The target is a PemK/MazF family toxin of a type II toxin-antitoxin system, from unclassified Elusimicrobiota: MNEGKEVRQGQIWLADLGVQEKPVTAGMHYVVVVTCDAICRIRKAVNVVAITTDHGNVLSGLPYVVEVHPHETGLPHTSKINAAQLISIANTRLVKYVGTLNPIVLDKVLTKIKIVLGFEKLP

The starting binder is a nanobody, numbered sequentially along its chain: EVQLVESGGGLVQAGGSLRLSCAASGSISGYNIRGWYRQAPGKQRVVVASIDGNGDADYSNSVKGRFTISRDNAKNTVYLQMNSLKPEDTAVYYCWLFDDYERKYWGQGTQVTVSS

Modelled complex:
């Protein structure tokens, strides 16, 4: 059926993050793959950032968050990508491919990661 | 609240087939992703198969070509057709549902035992 879909940067997956202690994100979550394609082809693990519909609207206005829409993600609702939730997971934790971000949105996400890691300064 | 009930497990000889069913009841929101995990004694749960609201499926490498997931939305039921069964497929199989509000639901599990 699936011919072993290659995991690539910008893909959105439903992932199973397993059981974790708070405040670490646990269980099933949508994620965006942020590991570059060259490293994705070498390793069996990827770096991801969390994405959620944020029904509680707790992520609005945060400087490390990117708002994304269904046509950009394949998700049923407008969602938020939280660059502060940067996690390393095994590829076997990727449960279901959902969609792929266009390059413009992906670049915004990568810029937010740079800010979180201190490689970019706020103006 | 959503409830999931698995059925169709049992004892089968290697090379045989089983079809698991997972019926959902309760208030199920629109778009949802459904699937199966399995857990062998003393091991962590592992992903087996998933199917999205559009009918697109993903499989673990260990079951590709042998297992097929499908869904019948009119009956709120997903199926796992398991062919060419191996002793390594012996596990408790759990169905799950992930809805468009990111709520997660699990079944009670059904035992599959494959004898050599």
């Amino acid at each position: 059926m699936n011919e072993g879909k290659e995991v690539r940067q910008g893909q959105i997956w439903l992932a199973d993050l397993g059981v974790q202690e708070k405040p670490v994100t646990a269980g099933m979550h949508y994620v965006v793959v942020v590991t570059c394609d060259a490293i994705c082809r070498i390793r069996k693990a990827v770096n991801v950032v969390a994405i959620t519909t944020d029904h509680g609207n707790v992520l609005s206005g945060l400087p490390y968050v990117v708002e994304v829409h269904p046509h950009e993600t394949g998700l049923p609702h407008t969602s938020k990508i939280n660059a502060a939730q940067l996690i390393s997971i095994a590829n076997t934790r990727l449960v279901k491919y959902v969609g792929t971000l266009n390059p413009i949105v992906l670049d915004k996400v990568l810029t937010k990661i740079k800010i979180v890691l201190g490689f970019e300064k706020l103006p | 609240e959503v409830q999931l009930v698995e059925s169709g497990g049992g004892l089968v000889q290697a090379g045989g087939s089983l079809r698991l069913s997972c019926a959902a009841s309760g208030s199920i929101s629109g778009y949802n992703i459904r699937g199966w995990y399995r857990q062998a004694p003393g091991k962590q749960r592992v992903v087996v198969a998933s199917i999205d609201g559009n009918g697109d499926a993903d499989y673990s490498n260990s079951v590709k070509g042998r297992f097929t997931i499908s869904r019948d939305n009119a009956k709120n039921t997903v199926y796992l057709q398991m062919n060419s069964l191996k002793p390594e497929d012996t596990a408790v199989y759990y169905c799950w549902l992930f809805d468009d509000y990111e709520r997660k639901y699990w079944g009670q599990g059904t035992q599959v035992t494959v004898s050599s």

The site centres on the target's strands, where L14, M28, Y30 and V95 offer hydrophobic surface beside the charged D16 and K96. Target loops carrying T53, P76 and H77 border it. The nanobody engages it with all three CDRs and some framework. Every structure and change in binding here is computed, not measured. Each variant is built on the baseline, the best design up to that point.

## Variant 1: I33L+A57N+F98Y

Relative to the baseline, I33L+A57N+F98Y makes the nanobody a much poorer predicted binder. In the baseline, its I33 lies against target L14 and K96, F98 against target L14, M28 and Y30, and A57 only grazes target K96. The variant has no reliable pose, so its contacts are unknown. A reshaped residue 33 or a hydroxyl on ring 98 could disturb the hydrophobic fit, but I can't separate the replacements.

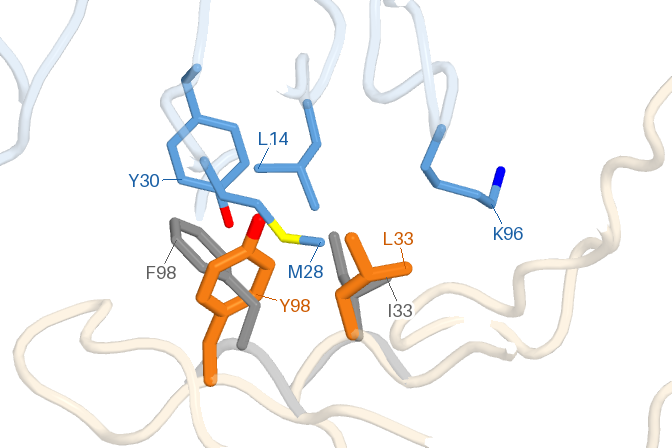
F98Y and I33L overlaid on the baseline pose near target L14, M28, Y30 and K96, with old side chains gray, new ones orange and target residues blue. Each close-up shows one of several predicted models, with close polar atoms joined by dashes; the text counts only contacts that most of the models share.

## Variant 2: S50R

If I had to sum up the prediction for S50R, it'd be much worse. The binder's S50, in CDR2, hydrogen-bonds to the backbone of target V95 and touches K96. The variant cannot be placed with confidence. Arginine is probably too long for this spot, and brings positive charge beside a lysine.

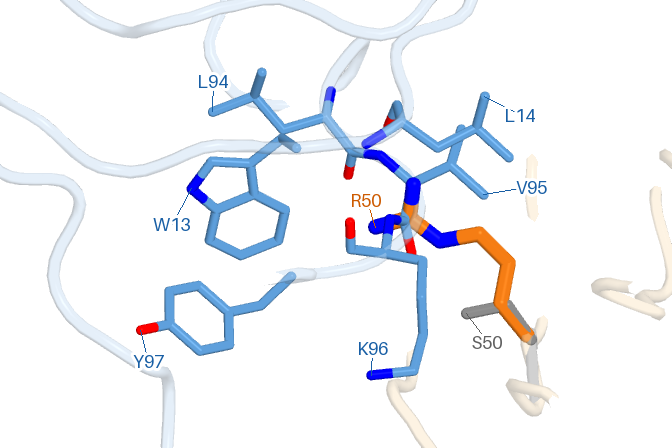
S50R overlaid on the baseline pose, with target residues including V95, K96 and Y97.

## Variant 3: Y31L

After Y31L, the binder is predicted to hold the target far more loosely than the baseline does. Its Y31, in CDR1, rests against target P76, and the leucine variant has no dependable pose. Aromatic faces stack well on proline, so I suspect hydrophobicity alone cannot replace the ring.

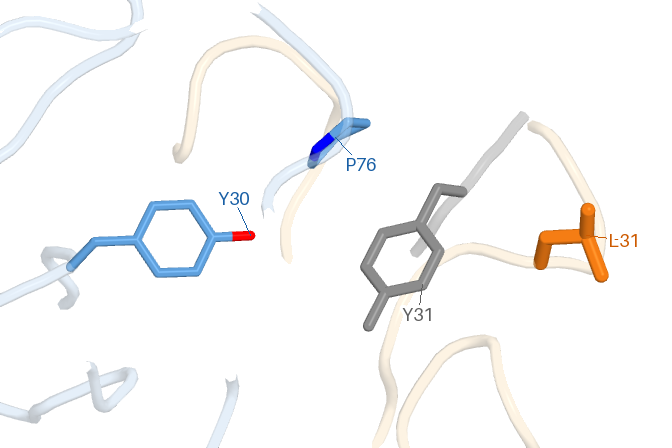
Y31L overlaid on the baseline pose near target Y30 and P76.

## Variant 4: E102L

Once E102L is introduced, the modelled interaction weakens sharply. The binder's E102, in CDR3, lies against target Y30 and hydrogen-bonds to target T52 and the backbone of T53. The new arrangement is uncertain, but a leucine side chain cannot make such bonds, which plausibly explains the loss.

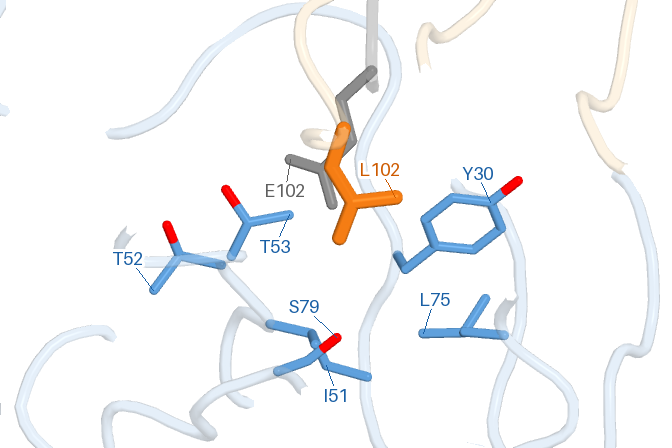
E102L with target residues including Y30, T52 and T53.

## Variant 5: D100H

For the D100H variant, predicted affinity declines steeply. The binder's D100 sits against target P76 and H77, and no trustworthy pose emerges with histidine. The compact shape or negative charge of aspartate may suit this loop, though the contacts don't say which.

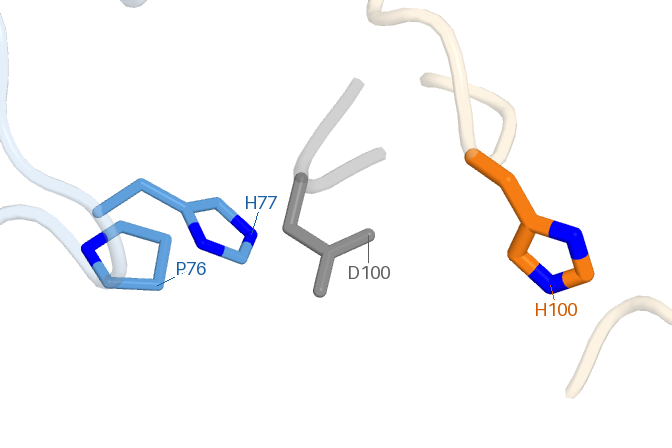
D100H overlaid on the baseline pose near target P76 and H77.

## Variant 6: I33F

Relative to the baseline, I33F gives a poorer predicted binder, though the drop is milder than the preceding ones. Again the placement is uncertain. Phenylalanine keeps the binder's position 33 hydrophobic, but its ring may fit against target L14 and K96 less well than isoleucine does.

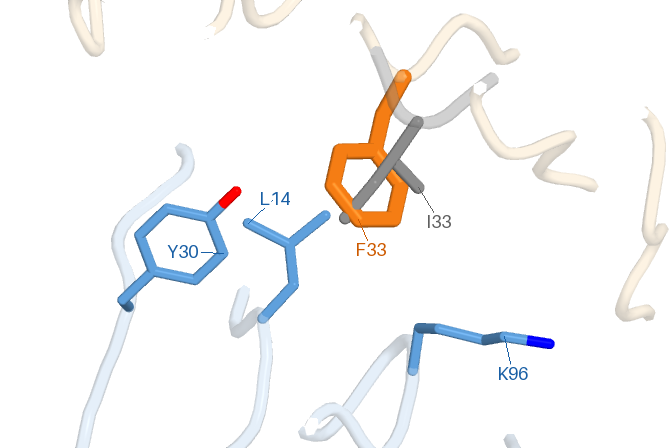
I33F with target L14, Y30 and K96.

## Variant 7: E102Q

In a word or two, the forecast for E102Q is far worse. Glutamine keeps the binder's reach toward target T52 and T53 and can still hydrogen-bond, yet it yields no convincing pose. Taken with leucine, this suggests the site wants the carboxylate itself, a stronger acceptor than an amide.

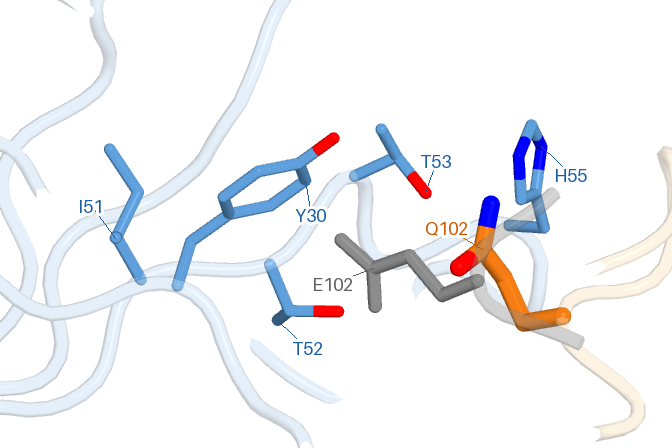
E102Q overlaid on the baseline pose, with target residues including Y30, T52 and T53.

## Variant 8: I33V+D58S+F98L

After I33V+D58S+F98L, the binder's computed hold is far looser than the baseline's. Its D58, in CDR2, forms a salt bridge with target K96 and a hydrogen bond to the backbone of Y97. Serine removes that charge, while valine and leucine shrink the side chains around target L14. With no settled pose, any of these could be responsible.

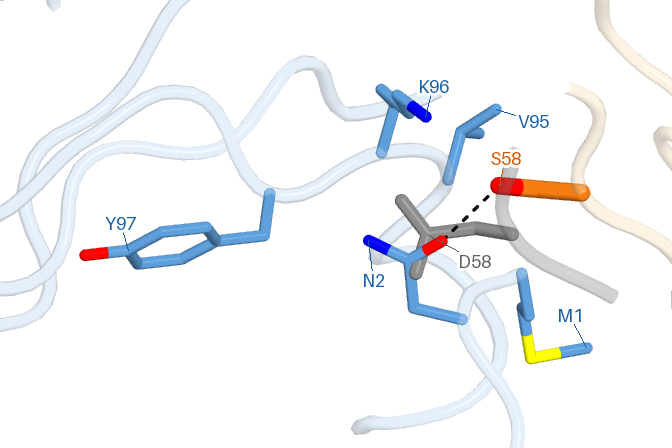
D58S with target residues including V95, K96 and Y97.

## Variant 9: Y31K+I33V+D58S

Once Y31K+I33V+D58S is introduced, the predicted interaction weakens greatly, and the pose is again unresolved. The binder keeps F98 this time but loses its ring against target P76, along with the acid facing target K96. The shared I33V+D58S pair is suspect, although Y31K might do enough harm alone.

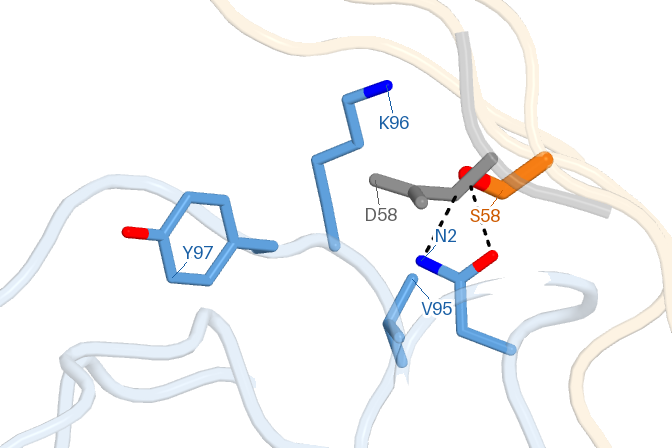
D58S with target N2, V95, K96 and Y97.

## Variant 10: Y31R+D56S+Y59L

For Y31R+D56S+Y59L, expected affinity falls a long way. In the baseline, the binder's D56 only brushes target K96, and Y59 only brushes target M1 and N2. The variant has no reliable placement. Losing the ring against target P76 would fit the Y31L result, but the CDR2 replacements may contribute too.

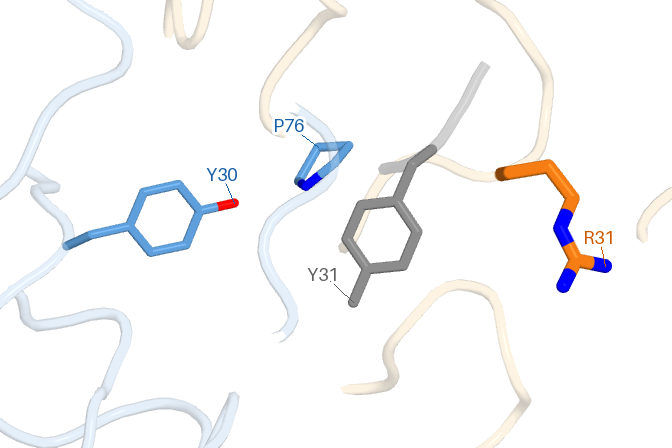
Y31R overlaid on the baseline pose near target Y30 and P76.

## Variant 11: G30R+N32S+K104L

Relative to the baseline, G30R+N32S+K104L makes a better predicted binder, and it becomes the new baseline. The binder's CDR1 positions 30 and 32 make no sustained target contact before or after. Its L104, in CDR3, meets target M28 as the lysine did, and an uncharged, hydrophobic side chain should suit methionine better.

Elsewhere, the binder's D58 gains a salt bridge to target K5, while E102 loses its hydrogen bond and packing with target T52. The interface seems to shift a little, and no single replacement can take the credit.

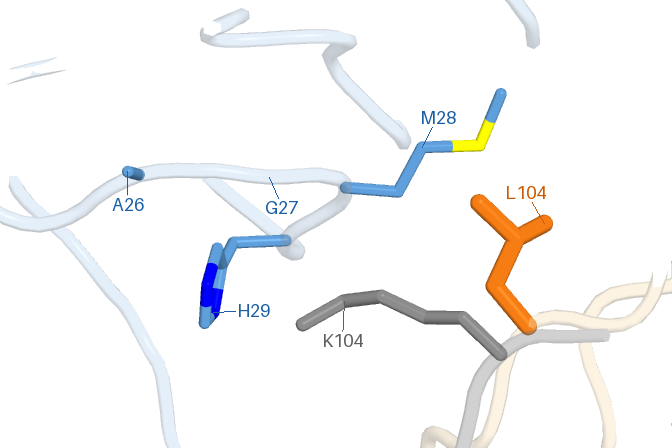
K104L with target A26, G27, M28 and H29.

## Variant 12: R34M

Summed up in a word, the prediction for R34M is better, so it is carried forward. Neither arginine nor methionine at this CDR1 position stays in contact with the target, so the contacts don't explain the gain. Methionine may pack better within the nanobody and steady the neighbouring I33, but that is conjecture.

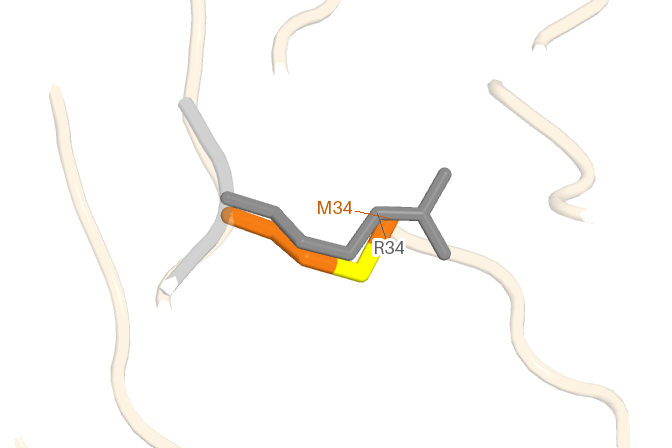
R34M, with no target residue close enough to be drawn.

## Variant 13: S50L+W96Y+D100T

After S50L+W96Y+D100T, the binder is expected to hold on much more loosely than the baseline. Leucine removes the hydroxyl facing the backbone of target V95, and tyrosine shrinks the CDR3 ring covering target L14, M28 and V95. Threonine replaces the binder's D100, which touches target P76 and now makes a backbone hydrogen bond with H77. The pose is uncertain, and the damage could come from any of them.

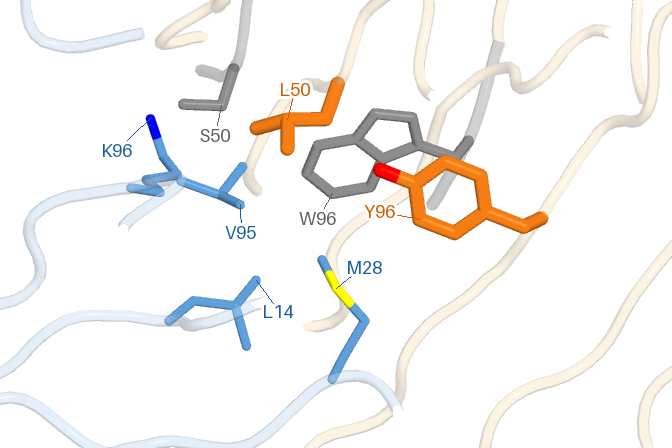
S50L and W96Y with target L14, M28, V95 and K96.

## Variant 14: D52S

Once D52S is introduced, the predicted interaction strengthens, and this variant becomes the baseline. The binder's D52, in CDR2, began with a salt bridge to target K96, but by this stage merely lies against it. Serine hardly reaches the lysine at all.

Meanwhile the binder's I33 gains contact with target Y30, its framework Y37 recovers a hydrogen bond to target D16, and V47 loses contact with target V95. I infer that D52 has become dispensable, with the binder's D56 and D58 nearby, and that a smaller, neutral residue lets the interface settle.

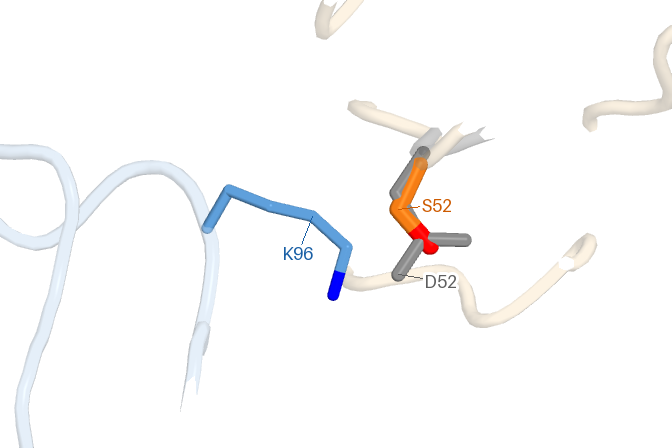
D52S beside target K96.

## Variant 15: Y31S+D58F+E102D

For Y31S+D58F+E102D, computed affinity drops heavily, with no credible pose. Serine removes the binder's ring from target L75 and P76, and phenylalanine cannot form salt bridges with target K5 and K96. Aspartate keeps the charge at binder position 102 but may be too short for the hydrogen bonds to target T53. Each is a plausible cause, and none is isolated.

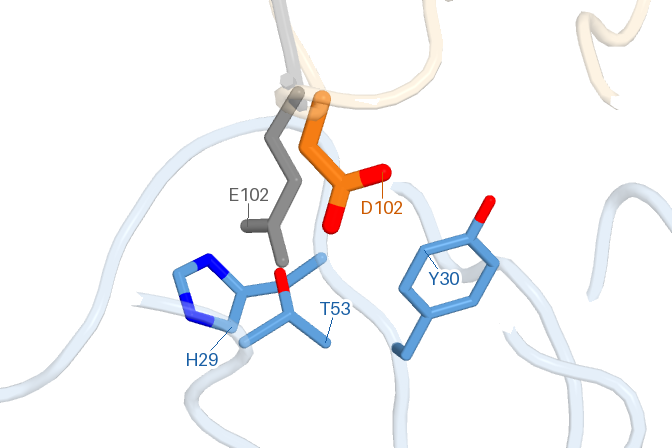
E102D overlaid on the baseline pose near target H29, Y30 and T53.

## Variant 16: S50G+Y59F+F98V

Relative to the baseline, S50G+Y59F+F98V makes a far poorer predicted binder. Glycine strips away the side chain facing target V95, and valine offers much less surface to target L14, M28 and Y30. The binder's Y59 now hydrogen-bonds to target N2, which phenylalanine may not preserve. Without a dependable pose, I can't apportion the loss.

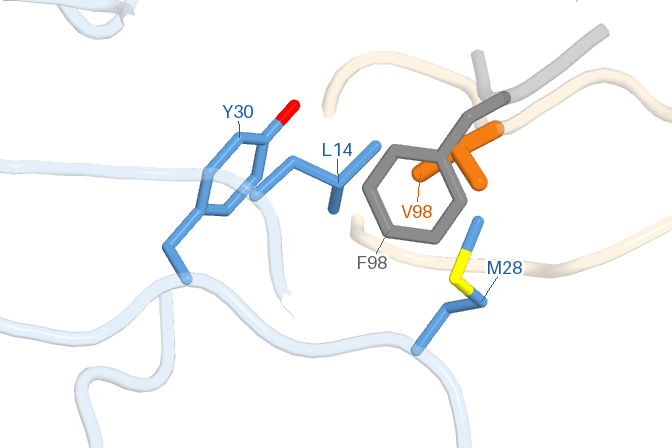
F98V with target L14, M28 and Y30.

## The resulting design

The best design overall carries G30R+N32S+R34M+D52S+K104L: EVQLVESGGGLVQAGGSLRLSCAASGSISRYSIMGWYRQAPGKQRVVVASISGNGDADYSNSVKGRFTISRDNAKNTVYLQMNSLKPEDTAVYYCWLFDDYERLYWGQGTQVTVSS

It is predicted to bind far better than the starting nanobody, with moderate confidence in the modelled interface.

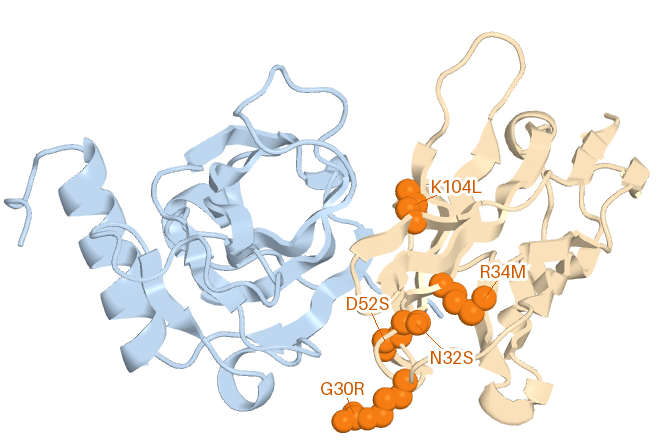
The whole final complex, with the target pale blue, the binder pale orange and side chains that differ from the start as orange spheres.

## What this target wants

The predictions favor a hydrophobic centre, with the binder's I33, W96, F98 and L104 together covering target L14, M28, Y30 and V95. Isoleucine is preferred to phenylalanine at 33, while the evidence for the others comes from contacts and combined replacements.

Around that centre, they favor an aromatic at binder position 31 against target P76, a small hydroxyl at 50 for the backbone of target V95, aspartate at 100 beside target P76 and H77, and glutamate at 102 for target T53. The binder's D56 and D58 pair with target K5 and K96 in the final model, while its Y37 and Y59 hydrogen-bond to target D16 and N2.

On the binder, the predictions argue against bulk or positive charge at 50, losing the ring at 31, histidine at 100 and neutralizing 102. Extra acid near target K96 is not automatically useful, since serine is favored at 52. The computed gains come from replacements at the margins of the interface or away from it, including methionine at 34, with the central side chains left in place.